Biochemist: The target is a bacterial CBS domain-containing protein: MRVLELMHTHVVTVQPEDTLRDAVDKMDLYQVSGLPVVDEEGHLVGVITEHDIIRELLPHPGEAHTEESYRAEWQDLPTRASRVRGMQVKQAMTSNVIAVDENTDVLEAAAIMLQKKVKRLPVTAEGKLVGIISRIDICQAVLEDRL

The starting design is a 94-residue minibinder: GAQELLAAALRILRALDPSKYNHIMGWMRRRGKIEDRADIKLLLDVVLFTFAKNAATEYALYKRSGGDPAYLRAAQAFERAYEEIYEKYKKLFQ

Modelled complex:
Amino acid sequence: MRVLELMHTHVVTVQPEDTLRDAVDKMDLYQVSGLPVVDEEGHLVGVITEHDIIRELLPHPGEAHTEESYRAEWQDLPTRASRVRGMQVKQAMTSNVIAVDENTDVLEAAAIMLQKKVKRLPVTAEGKLVGIISRIDICQAVLEDRL
Amino acid sequence: GAQELLAAALRILRALDPSKYNHIMGWMRRRGKIEDRADIKLLLDVVLFTFAKNAATEYALYKRSGGDPAYLRAAQAFERAYEEIYEKYKKLFQ
């Protein structure tokens, strides 16, 4: 069974030029924790998650060299929050996306999910996003003897 | 206009997927008054997506059940809801 036979084709996305606010609104309303990022031509160029957005807001431990500089960064949260509200998706997203081709074998996709510790994979055809396949979809297909 | 279409879409959603309706209403309450055309379009996109996804889910359950007509009726209700709202949505946002 190929991924294209099991994938979901109704996929909510964002564009690199969208704001982080646009992404958060979509994550909230669609009840998802991450969104594929596609360009105007539909090519998969990244993934933006709740984690990516929080990372931009909170101080990074490697940025502070002293306890004093670390405390100062926490006191600067209002400025960081204002900056995050003005950011575009492309500034916070993960560009190295783990995805599979639509013709990939479903069990190979499951192996990638296990190895990379991800529950879902974007599905592409010639770099364009065409669907999403999830771990639960593969589990259901196995238990229903459809593989 | 757009606000009236959103109200119609939400009434149908309330009947067909009360849990999703409640979630969207919570979001709208936190946002405040929904007057921005961009916010109205976003909410309509979410409702249309919900109808399409639920129709697909109910069709899959129909097949898996060996043809239980309750799943088919549910799938068709979501499909009709999608079609009714989408026809007006196209005229407003194309």
């Amino acid at each position: 069974m190929r991924v294209l036979e099991l994938m979901h084709t109704h996929v909510v996305t964002v564009q690199p030029e969208d704001t982080l606010r646009d992404a958060v609104d979509k994550m909230d309303l669609y009840q998802v924790s991450g969104l594929p990022v596609v360009d105007e031509e539909g090519h998969l160029v990244g993934v933006i998650t709740e984690h990516d957005i929080i990372r931009e807001l909170l101080p990074h431990p490697g940025e502070a060299h002293t306890e004093e500089s670390y405390r100062a960064e926490w006191q600067d949260l209002p400025t960081r929050a204002s900056r995050v509200r003005g950011m575009q998706v492309k500034q916070a997203m993960t560009s190295n996306v783990i995805a599979v081709d639509e013709n990939t074998d479903v069990l190979e996709a499951a192996a990638i999910m296990l190895q990379k510790k991800v529950k879902r994979l974007p599905v592409t055809a010639e770099g364009k996003l065409v669907g999403i396949i999830s771990r639960i979809d593969i589990c259901q297909a196995v238990l229903e003897d459809r593989l | 206009g757009a606000q009236e279409l959103l109200a119609a879409a939400l009434r149908i959603l309330r009947a067909l997927d009360p849990s999703k309706y409640n979630h969207i209403m919570g979001w709208m309450r936190r946002r405040g008054k929904i007057e921005d055309r961009a916010d109205i379009k976003l909410l309509l996109d979410v409702v249309l997506f919900t109808f399409a996804k639920n129709a697909a889910t109910e069709y899959a359950l129909y097949k898996r059940s060996g043809g239980d007509p309750a799943y088919l009726r549910a799938a068709q209700a979501f499909e009709r809801a999608y079609e009714e709202i989408y026809e007006k949505y196209k005229k407003l946002f194309q």

How does it sit?

Structural biologist: The structures and outcomes here all come from computation, not experiment. The binder's second helix lays W27 across target D25, D28 and L29. Around it, binder K20 and H23 form hydrogen bonds, and R30 and R31 form salt bridges. From the third helix, L42, L43 and V46 gather around target L29, F49 rests against target H10 and Y30, and R64 pairs with target E144.

Biochemist: Binder H23 hydrogen-bonds to the backbone and side chain of target D28 and touches Q31. Would you expect H23→R to loosen the binder's hold?

Structural biologist: Yes, the predicted hold loosens greatly. Arginine still touches target Q31 and makes a salt bridge with D28, but that apparently cannot replace histidine's hydrogen bonds.

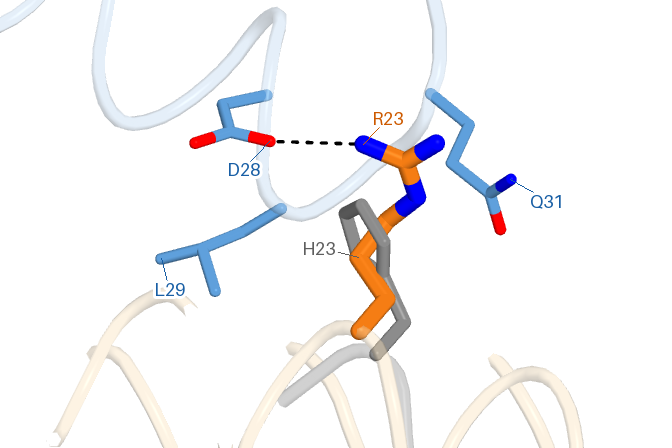
H23→R near target D28, L29 and Q31, with the old side chain gray, the new one orange and target residues blue. Throughout, dashed lines are the polar contacts of just the one model drawn; some don't hold up in repeat predictions, and the text doesn't count them.

Biochemist: Binder R30 forms a salt bridge with target D28. How does predicted affinity change with R30→Q?

Structural biologist: It falls. Neutral glutamine finds no lasting contact with the target, so the lost charge pair is the likely cost.

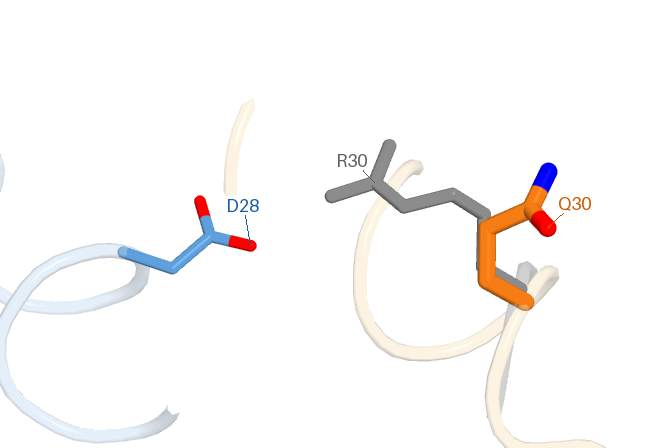
R30→Q beside target D28.

Biochemist: Binder D45 grazes target Y30, while F49 lies against target H10 and Y30. Does the mutant with D45→F and F49→Y lose affinity?

Structural biologist: Yes, the predicted loss is large. No reliable binding arrangement emerges, so I can neither describe new contacts nor blame one mutation.

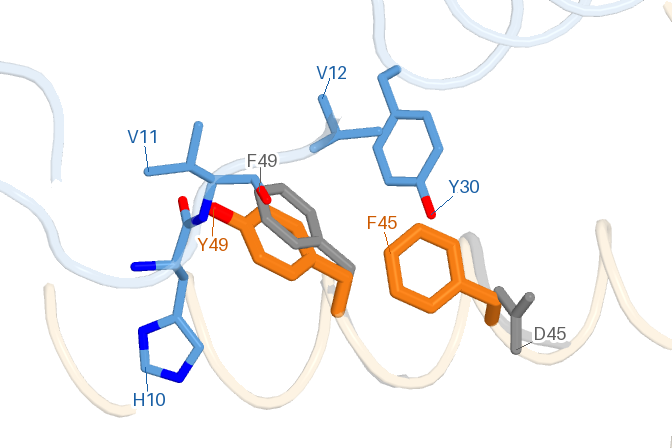
D45→F and F49→Y overlaid on the earlier pose, with target H10, V11, V12 and Y30.

Biochemist: Binder L42 touches target K26 and L29. Good or bad for binding: L42→H, with F49→M at the contact with target H10 and Y30?

Structural biologist: Very bad, by prediction, and the binder's placement becomes uncertain. A polar histidine and the loss of phenylalanine's ring could each disturb hydrophobic packing.

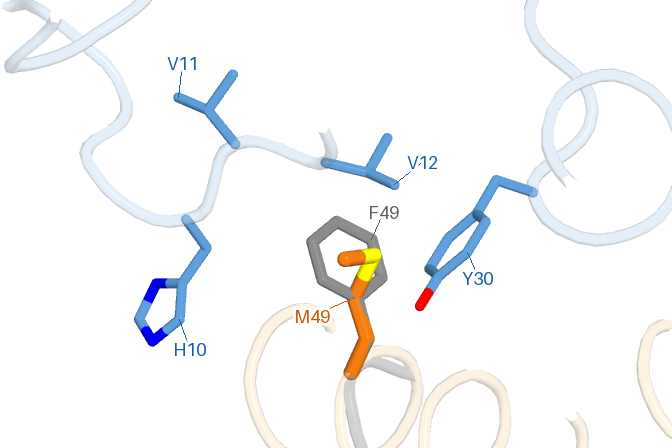
F49→M overlaid on the earlier pose, with target H10, V11, V12 and Y30.

Biochemist: Binder V46 nestles against target L29 and Y30, and H23 bonds to target D28. Would you expect H23→L with V46→Y to loosen the hold?

Structural biologist: Yes, the modelled hold is far weaker. Binder L23 touches target L29 and Q31, Y46 keeps valine's partners and adds a backbone hydrogen bond to target Y30, and F49 reaches target V11. But position 23 loses its hydrogen bonds, and binder K20 loses those to target Q31 and the L29 backbone. These losses probably outweigh the gains, though neither mutation is isolated.

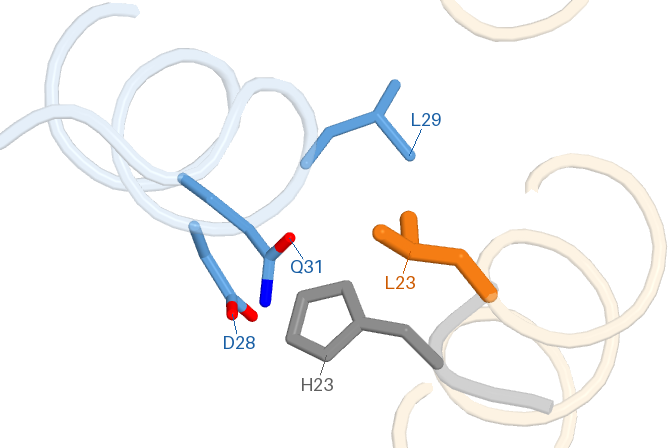
H23→L near target D28, L29 and Q31.

Biochemist: Binder I24 only brushes target L29. Describe the change in predicted affinity with I24→Q.

Structural biologist: It falls steeply, leaving no dependable model of the complex. Isoleucine may support the binder's own helix packing in a way polar glutamine cannot.

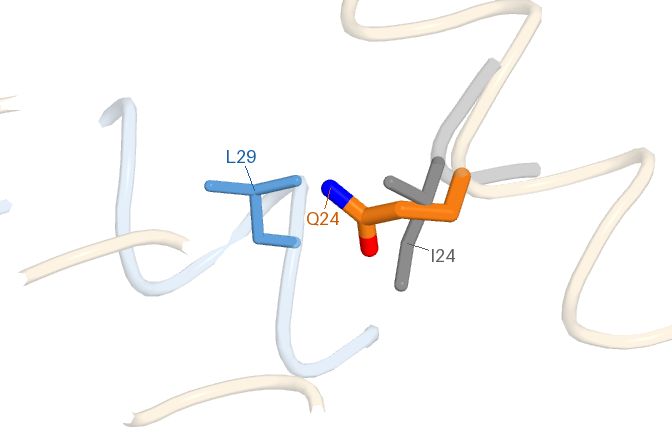
I24→Q overlaid on the earlier pose, beside target L29.

Biochemist: Binder W27 covers target D25, D28 and L29, and R31 pairs with target D25 while sitting near the target's positive R21. Does the mutant with W27→L and R31→H lose affinity?

Structural biologist: Yes, much predicted affinity is lost, and the binder has no clear seat. Shrinking the broad aromatic surface and removing the charge could both contribute.

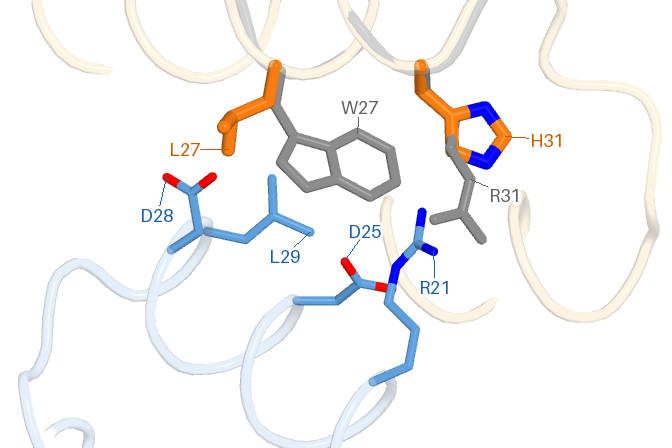
W27→L and R31→H overlaid on the earlier pose, with target R21, D25, D28 and L29.

Biochemist: Binder Y82, in the fourth helix, has no consistent target contact. Is Y82→H good or bad for binding?

Structural biologist: Good, in the prediction, and this mutant replaces the starting design as the current lead. Histidine also stays off the interface, but binder F49 gains a contact with target V11. Any effect is presumably indirect, perhaps through a shift in helix packing.

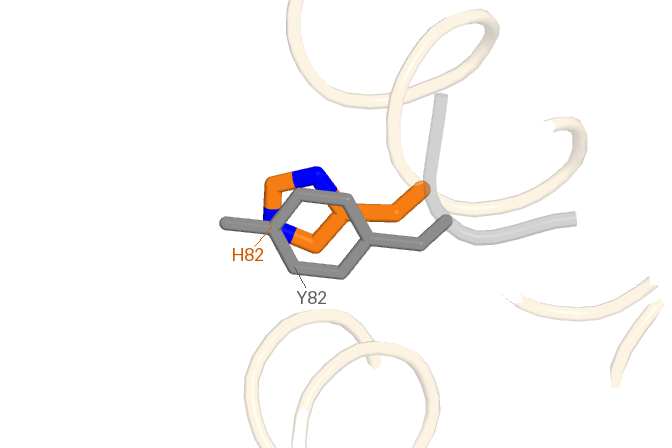
Y82→H, with no target residue near enough to draw.

Biochemist: Would you expect D45→L alone, where aspartate skims target Y30, to loosen the current lead's hold?

Structural biologist: Yes, it is predicted to loosen sharply, with no trustworthy placement. Both mutants with a hydrophobic residue here fare badly, suggesting that aspartate's polarity matters, although its faint target contact doesn't explain why.

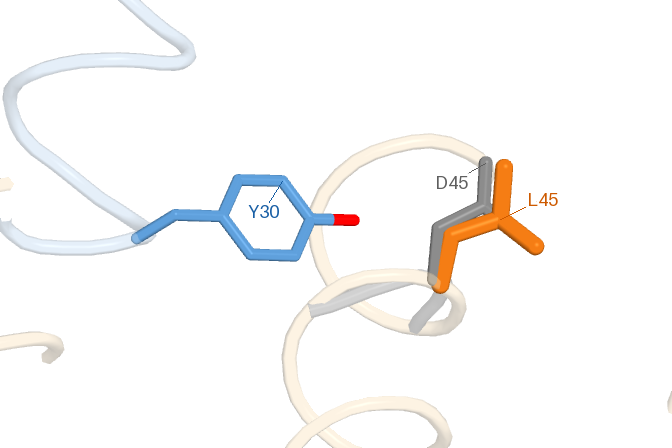
D45→L overlaid on the earlier pose, beside target Y30.

Biochemist: Binder A56 just reaches target H10. What happens to predicted affinity with A56→L?

Structural biologist: It drops. Leucine still only grazes target H10, while binder F49 trades target V11 for V12. The extra bulk may nudge the helix out of position.

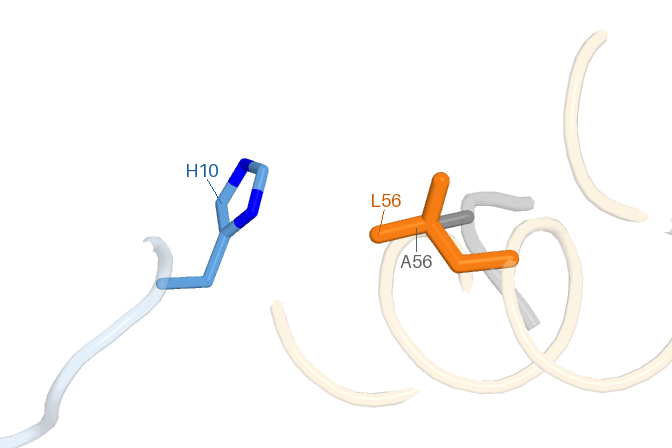
A56→L beside target H10.

Biochemist: Binder L92, in the fourth helix, makes no lasting target contact. Does the L92→Y mutant lose affinity?

Structural biologist: No, predicted affinity is roughly preserved, probably because tyrosine doesn't engage the target either. The current lead keeps leucine.

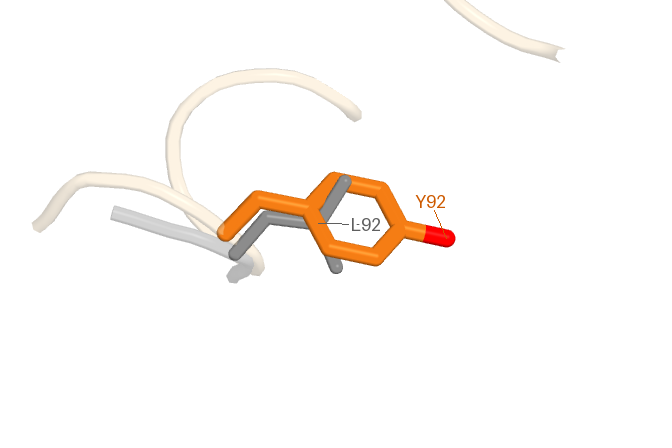
L92→Y, with no target residue near enough to draw.

Biochemist: Binder V46 sits against target L29 and Y30, and A52 lightly touches target H10. Good or bad for binding: V46→I with A52→K?

Structural biologist: Very bad, as computed. Isoleucine keeps the same partners and lysine leans on target H10, but binder F49 loses target V11. Either larger side chain might disturb the fit.

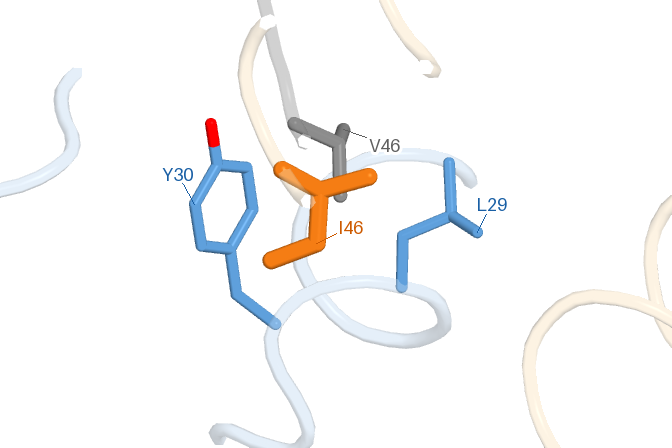
V46→I in the double mutant, with target L29 and Y30.

Biochemist: Would you expect V46→I by itself, at that contact with target L29 and Y30, to loosen the hold?

Structural biologist: Yes, the predicted hold weakens greatly even without the lysine. The partners are unchanged, so contacts don't explain it. Perhaps there is no room for the extra carbon.

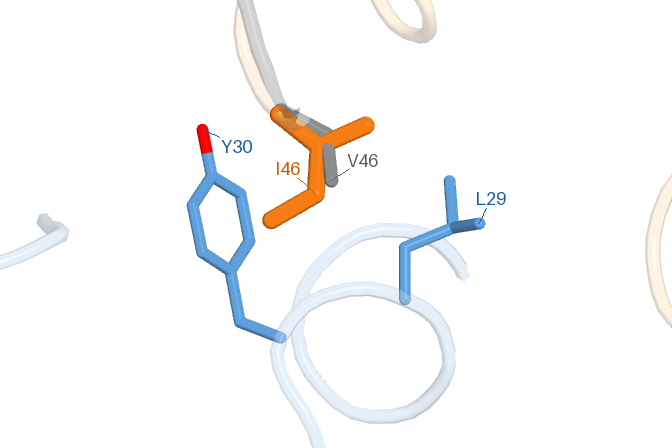
V46→I alone, with target L29 and Y30.

Biochemist: Neither T57 in the binder's third helix nor K88 in its fourth touches the target consistently. Describe the change in predicted affinity with T57→D and K88→E.

Structural biologist: It rises, and this mutant becomes the current lead. Binder D57 brushes target H8, E88 stays off the interface, and binder R64 now lies against target R146 despite their like charges. A more negative binder may suit that positive neighbor, but neither mutation can take sole credit.

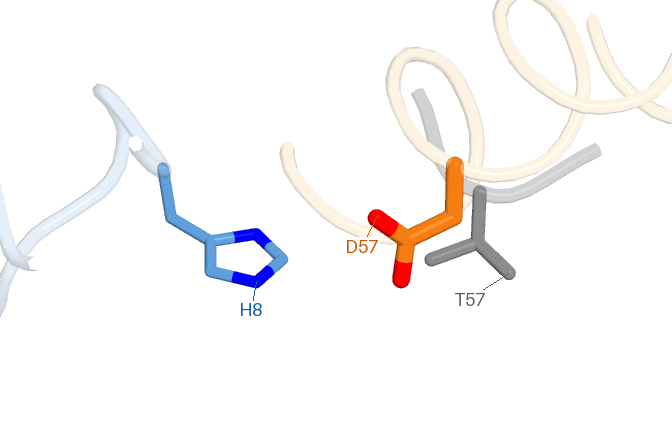
T57→D beside target H8.

Biochemist: Binder L43 touches target L29, and F49 spans target H10, V11 and Y30. Does the mutant with L43→V and F49→I lose affinity?

Structural biologist: Yes, the computed loss is large. The shorter valine no longer holds target L29, and isoleucine keeps target H10 and Y30 but misses V11. Reduced packing at either site could be responsible.

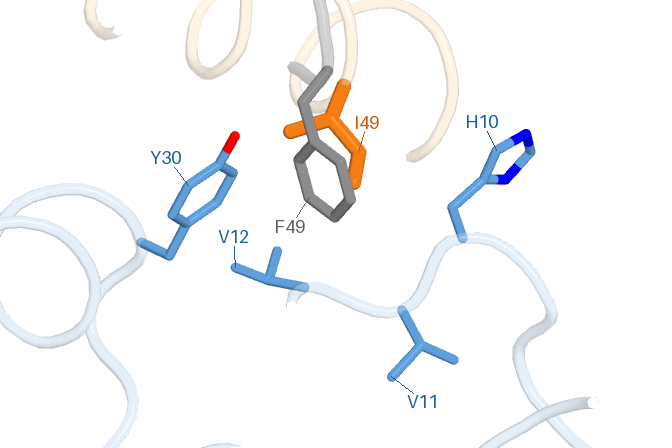
F49→I near target H10, V11, V12 and Y30.

Biochemist: Which design comes out best overall?

Structural biologist: The one carrying Y82→H, T57→D and K88→E, which has a confidently modelled interface and is predicted to bind far better than the start: GAQELLAAALRILRALDPSKYNHIMGWMRRRGKIEDRADIKLLLDVVLFTFAKNAADEYALYKRSGGDPAYLRAAQAFERAHEEIYEEYKKLFQ

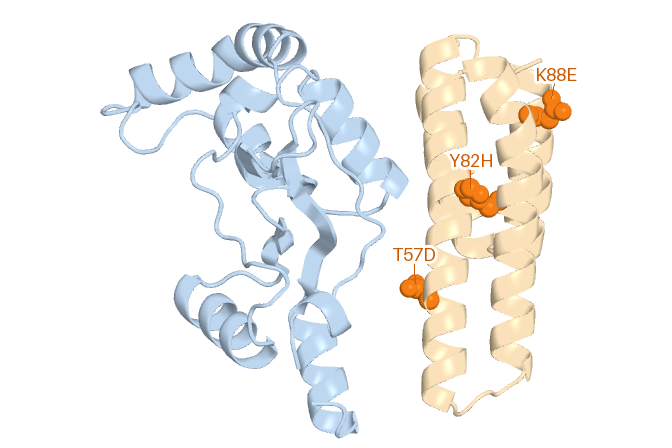
The final complex, with the target pale blue, the binder pale orange and the side chains changed by Y82→H, T57→D and K88→E as orange spheres.

Biochemist: So what does this target want from a binder?

Structural biologist: The predictions favor a close hydrophobic fit around target L29 and Y30, supplied by binder W27, L42, L43 and a small valine at 46, with the F49 ring extending to target H10 and V11. The evidence for W27, L42, L43 and F49 comes only from paired mutations.

They also favor specific polar partners: a hydrogen-bonding histidine at binder position 23 and a positive arginine at 30, both facing target D28. The best design also keeps binder K20 bonded to target L29 and Q31, R31 paired with target D25, and R64 with target E144.

They disfavor extra bulk at binder positions 46 and 56, hydrophobic replacements for D45, and glutamine in place of I24, so even a residue that scarcely meets the target may be worth keeping. The predicted gains come from changes at the edge of the interface or beyond it, with the central side chains left intact.